Reshaping a nanobody against a nematode CUB domain

The target was a CUB domain-containing protein from Caenorhabditis japonica, possibly just one domain of the full protein. The binding site spread across several strands, their neighboring loops and a bit of helix.

Target sequence: MPVISQSGSNGTMVSPNYPSEYDSYDEQVYQISVALGMQVNMTIDDFTTEVDADYLNIYNSTLQSNSTLVATLSGAFVAPFNYISPSNHMSLKFVSDGSLQYKGWHMYWSIC

Starting binder, a 118-residue nanobody: QVQLVESGGGLVQPGGSLRLSCAASGFTLSDYLINWYRQVPGQGLEWVTSIARDGFNVYADSVKGRFTVSRDNPKSTVSLQMNSLKPEDTGVYYCMAINDEIDNERHWGQGTQVTVSS

Residues are numbered sequentially along each chain, without an antibody numbering scheme. The site included the target's polar D52, N66 and T72 and its aromatic Y55, Y59, F77, F81 and Y83, which the nanobody met with all three CDR loops and part of its framework.

Structures and outcomes alike were computed rather than measured, with each change judged by how a structure prediction rated the interface. Every mutant was built on, and compared with, the best binder up to that point, called the working design.

The first mutant was E101Y, in CDR3, where the glutamate rested against the target's N66. Once the tyrosine was introduced, the nanobody became a weaker predicted binder. It could no longer be placed reliably on the target, perhaps because a bulky, uncharged ring fitted poorly at this polar spot.

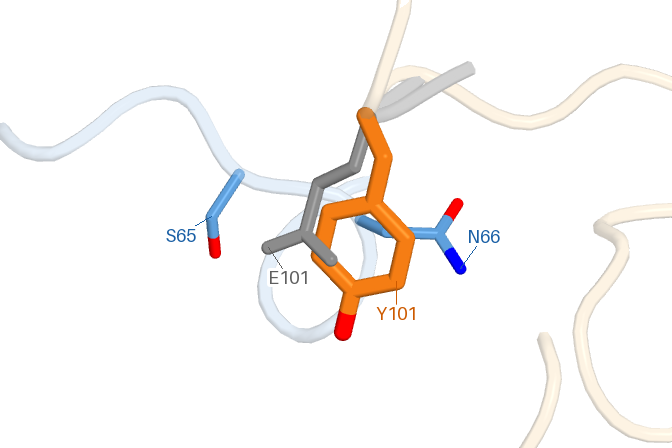
E101Y beside the target's S65 and N66, with the old side chain in gray, the new one in orange and target residues in blue. Only one of the repeated predictions is pictured each time, with dashes for its possible hydrogen bonds; some don't hold up in repeat predictions, and the text doesn't count them.

N35Q lengthened a CDR1 asparagine that only grazed the target's T72. This variant was predicted to bind more tightly, and it became the working design. The glutamine lay against T72 and hydrogen-bonded to its backbone, and the binder's R106 also gained a hydrogen bond to T72, although a few contacts elsewhere were lost. One extra methylene probably let the amide reach the strand.

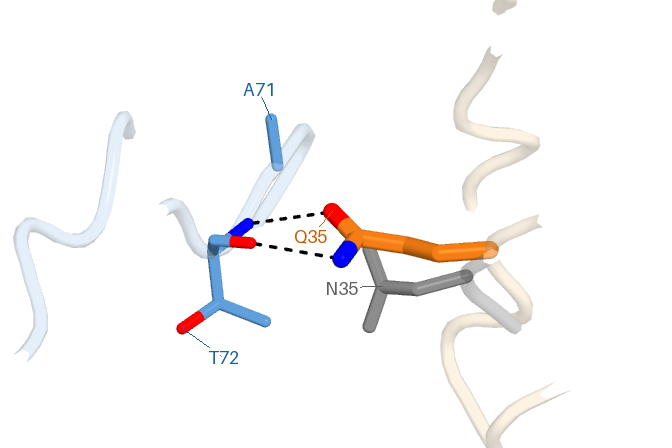
N35Q with the target's A71 and T72.

R53N and D100P came together. R53, in CDR2, leaned on the target's N66, while D100, in CDR3, just brushed it. Following the pair, predicted binding was sharply reduced, and no dependable bound arrangement emerged. Proline restricts the backbone and may have distorted CDR3, but neither change was tested alone.

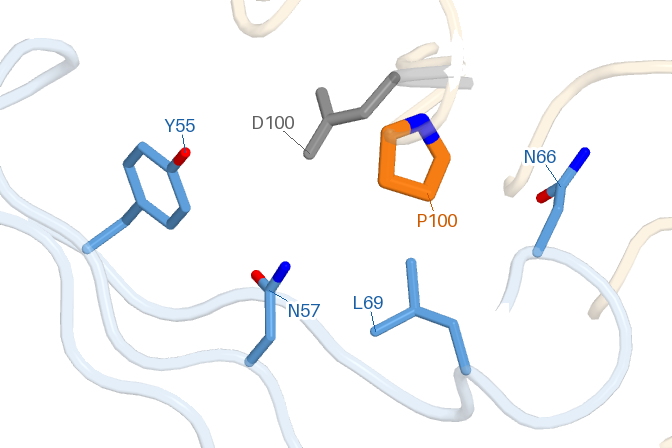
D100P with the target's Y55, N57, N66 and L69.

R53V replaced that same arginine, and its contact with the target's N66, on its own. In this variant the binder's computed hold on the target was stronger, so the change was kept. The valine hardly reached N66, and no new contact explained the gain. A long, charged side chain was apparently unnecessary here.

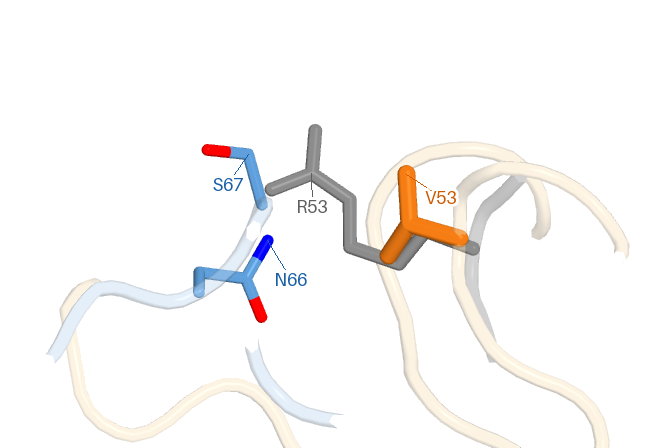
R53V near the target's N66 and S67.

V58S changed a CDR2 valine that sat against the target's F81 and Y83. With the serine in place, the nanobody became a much weaker predicted binder. The serine only skimmed F81, and the binder's E46 and S50 lost their contacts with the target's F77 and A71. A small hydroxyl group was probably a poor substitute for a branched hydrocarbon against two aromatic rings.

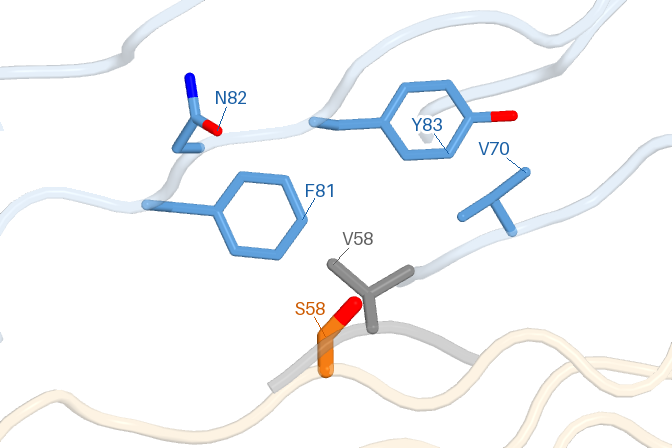
V58S with the target's V70, F81, N82 and Y83.

Q35N restored the original asparagine in place of the glutamine that bonded to the backbone of the target's T72. The mutant was predicted to bind far less tightly than the working design. Residue 35 again fell short, and the binder's R106 lost its own hydrogen bond to T72, despite some new contacts elsewhere. Since both side chains end in an amide, length was the likely difference.

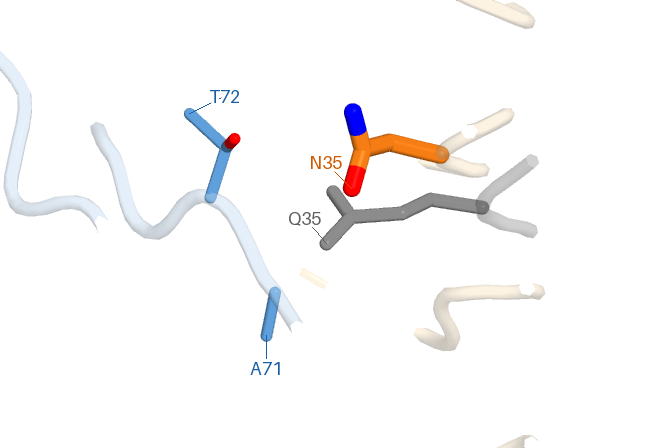
Q35N with the target's A71 and T72.

N99T altered a CDR3 asparagine that lay against the target's N66. Following this change, modelled binding was reduced. The threonine hydrogen-bonded to N66 through its backbone, but the binder's E101 lost its bond to that residue and V58 left the target's Y83. Other contacts formed, so the cause was uncertain, though a branched residue may have shifted the loop.

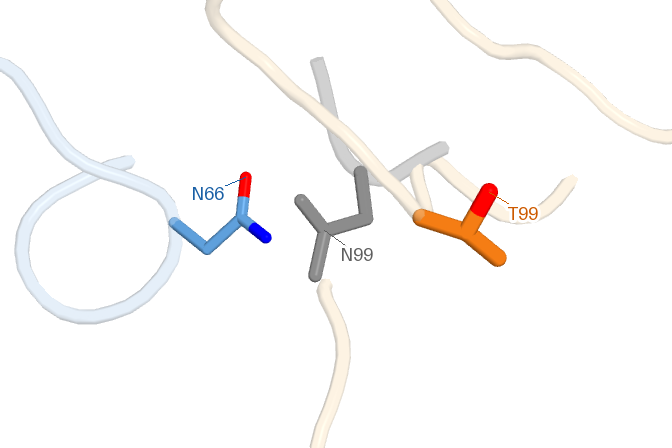
N99T beside the target's N66.

D31E extended a CDR1 aspartate whose backbone hydrogen-bonded to the target's N66. The binder's predicted hold was essentially unchanged, and the working design kept its aspartate. Glutamate made the same backbone bond, which plausibly explained why side-chain length mattered little.

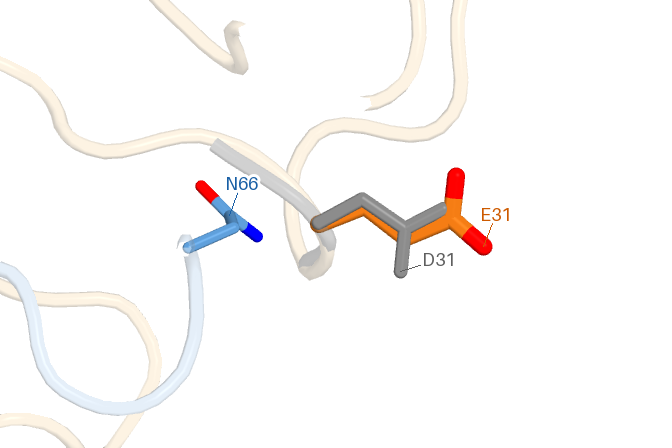
D31E beside the target's N66.

F56L swapped out a CDR2 phenylalanine that rested on the target's V70 and Y83. Once leucine was introduced, the nanobody became a weaker predicted binder. Leucine touched the same two residues, so the contacts did not account for the decline.

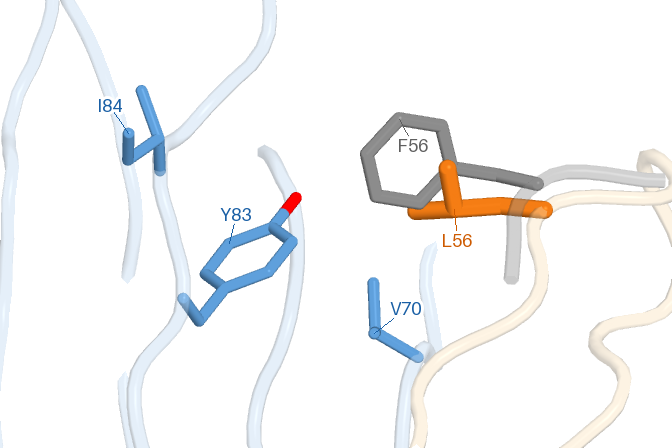
F56L with the target's V70, Y83 and I84.

The next mutant combined V53A and R106K. V53 was only just in reach of the target's N66, whereas R106, in CDR3, lay against the target's Y55 and T72 and hydrogen-bonded to the latter. This variant was expected to bind much less tightly. The alanine stayed marginal, and the lysine kept Y55 but lost T72. Lysine preserves the charge without arginine's broad hydrogen-bonding tip, which may have mattered, although the alanine could also have contributed.

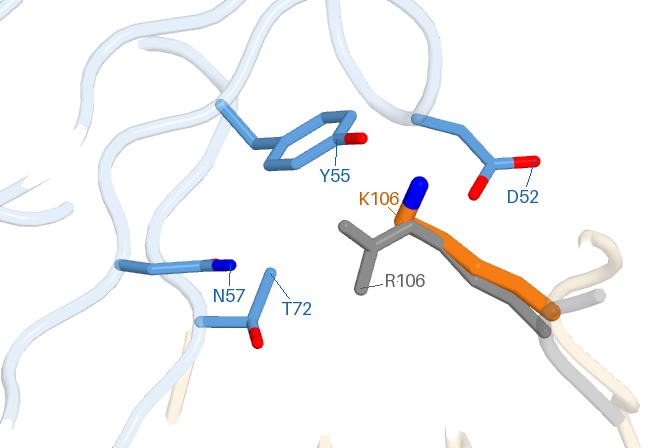
R106K with the target's D52, Y55, N57 and T72.

R106V changed only the arginine spanning the target's Y55 and T72. Following it, predicted binding was reduced. The valine still touched Y55 but not T72, and the binder's E46 came away from the target's F77. A short nonpolar side chain presumably lacked both the reach and the chemistry for the threonine.

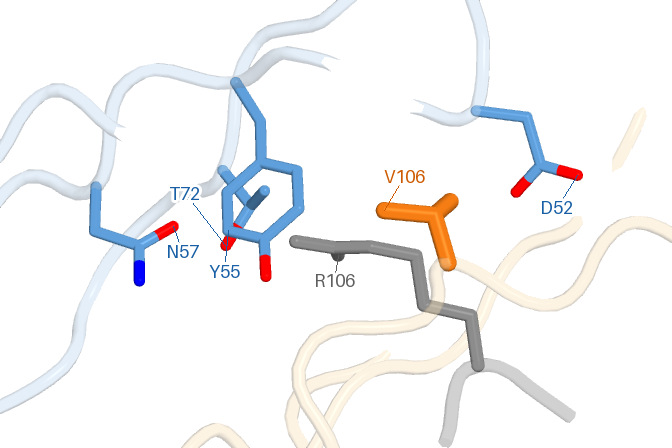
R106V with the target's D52, Y55, N57 and T72.

R106Y put an aromatic ring in place of the same arginine, again at the target's Y55 and T72. In this variant the computed hold was weaker. Tyrosine, too, met Y55 and missed T72, despite its size and hydroxyl group. All three replacements had lost the T72 contact, suggesting that it was much of what arginine offered.

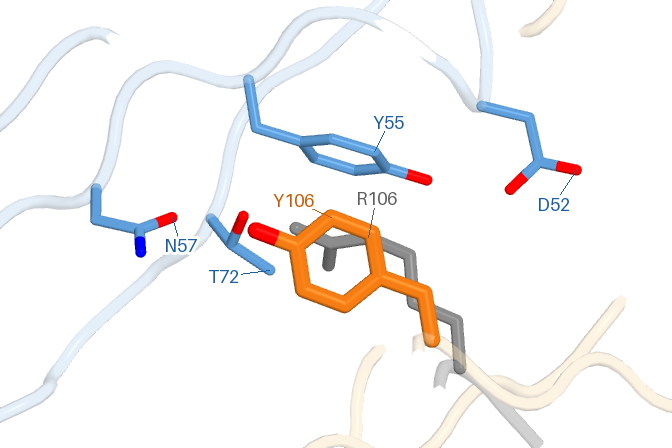
R106Y with the target's D52, Y55, N57 and T72.

I102L changed a CDR3 residue with no consistent contact with the target. With leucine there, the nanobody was predicted to be neither a tighter nor a weaker binder, and the change was not kept. Leucine also stayed clear of the target, so the swap probably had little to affect.

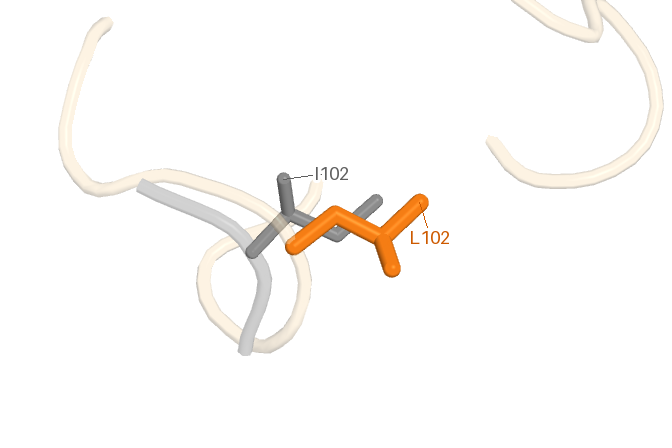
I102L, with no target residue close enough to be drawn.

F56S and E101D were made together. F56 rested on the target's V70 and Y83, while E101 touched the target's S65 and N66 and hydrogen-bonded to the N66 backbone. The double mutant was predicted to bind more tightly and became the working design. The serine made no lasting contact, the aspartate kept the glutamate's interactions, and the binder's D100 gained a hydrogen bond to the target's Y59 and closer contact with N66. The shorter acid may have seated CDR3 better, but the credit could not be divided. Hydrophobic contact from position 56 was evidently dispensable in this combination, leaving the leucine result unexplained.

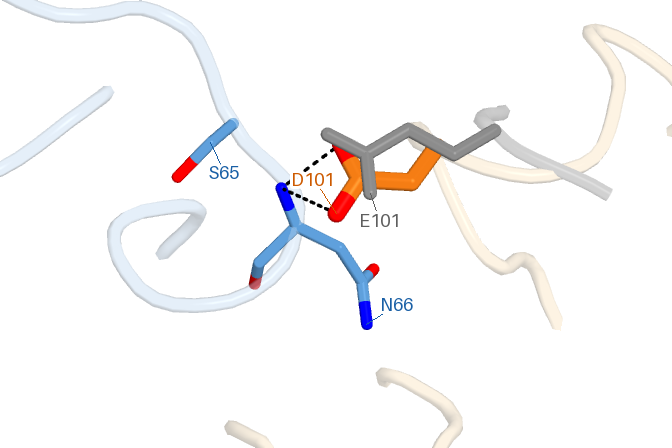
E101D with the target's S65 and N66.

V58S was then tried on this new background, where the valine still sat against the target's F81 and Y83. Following the change, predicted binding was reduced, though less steeply than before. Serine contacted F81 but not Y83, while the binder's Q43 and E46 lost the target's F77, and its S50 lost A71. The repeated pattern suggested that valine helped seat this whole side of the nanobody.

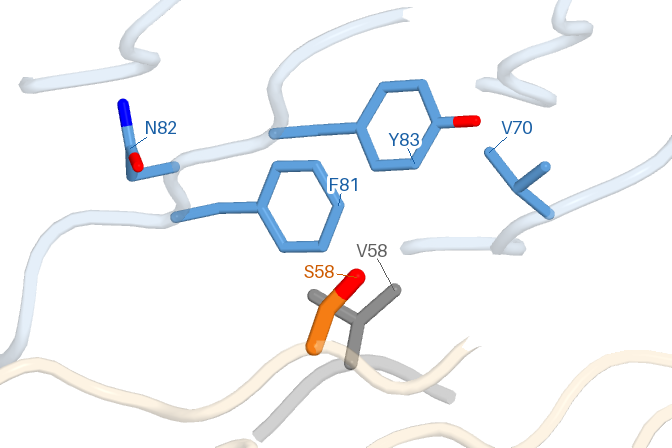
V58S on the newer background, with the target's V70, F81, N82 and Y83.

D100Y replaced an aspartate that now touched the target's Y59, N66 and L69, hydrogen-bonding to Y59 and, through its backbone, to N66. In this variant the modelled hold was weaker. The tyrosine kept L69 and the backbone bond, reached the target's Y55 and N57, and hydrogen-bonded to T72. However, the Y59 bond disappeared, and the binder's D101 lost its S65 contact and its bond to N66. The ring seemed to gain its new partners at the expense of a better polar arrangement.

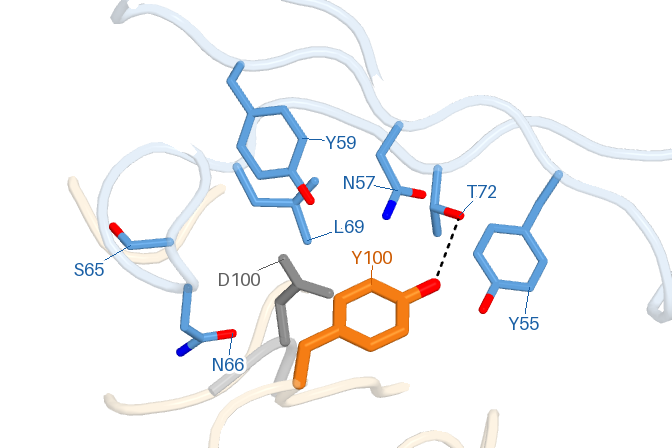
D100Y with the target's Y55, N57, Y59, S65, N66, L69 and T72.

The best design overall carried N35Q, R53V, F56S and E101D. It was predicted to bind far better than the starting nanobody, with a confidently modelled interface.

Final sequence: QVQLVESGGGLVQPGGSLRLSCAASGFTLSDYLIQWYRQVPGQGLEWVTSIAVDGSNVYADSVKGRFTVSRDNPKSTVSLQMNSLKPEDTGVYYCMAINDDIDNERHWGQGTQVTVSS

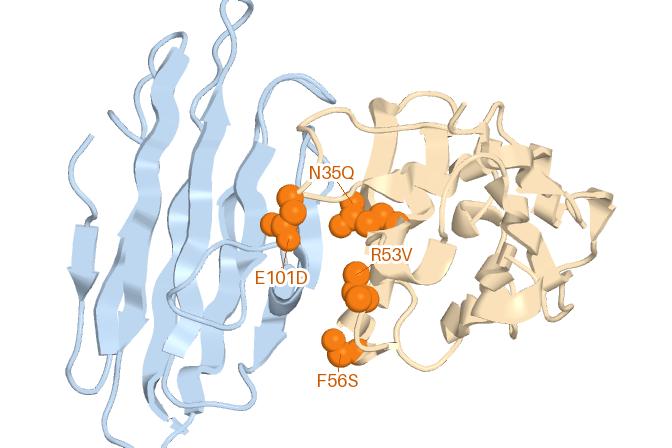
The final complex, with the target in pale blue, the binder in pale orange and the side chains that differ from the start as orange spheres.

The predictions favored a binder that engaged three parts of this target. At the target's T72, they preferred glutamine at binder position 35, long enough to bond to the backbone, and arginine at 106, which also covered the target's Y55. Around the target's Y59, S65 and N66, they favored compact polar residues in CDR3: asparagine at 99 and aspartates at 100 and 101. Against the target's F81 and Y83, they favored a hydrophobic valine at 58. The binder's L33, Y37, W47 and W108 also contacted the target but were never varied.

Valine did better than arginine at binder position 53, serine was acceptable at 56 alongside D101, and conservative swaps at 31 and 102 made little difference. The predictions argued against shortening residue 35, putting serine at 58, replacing R106, or introducing leucine at 56, threonine at 99 or tyrosine at 100 or 101. The R53N and D100P pair was also best avoided.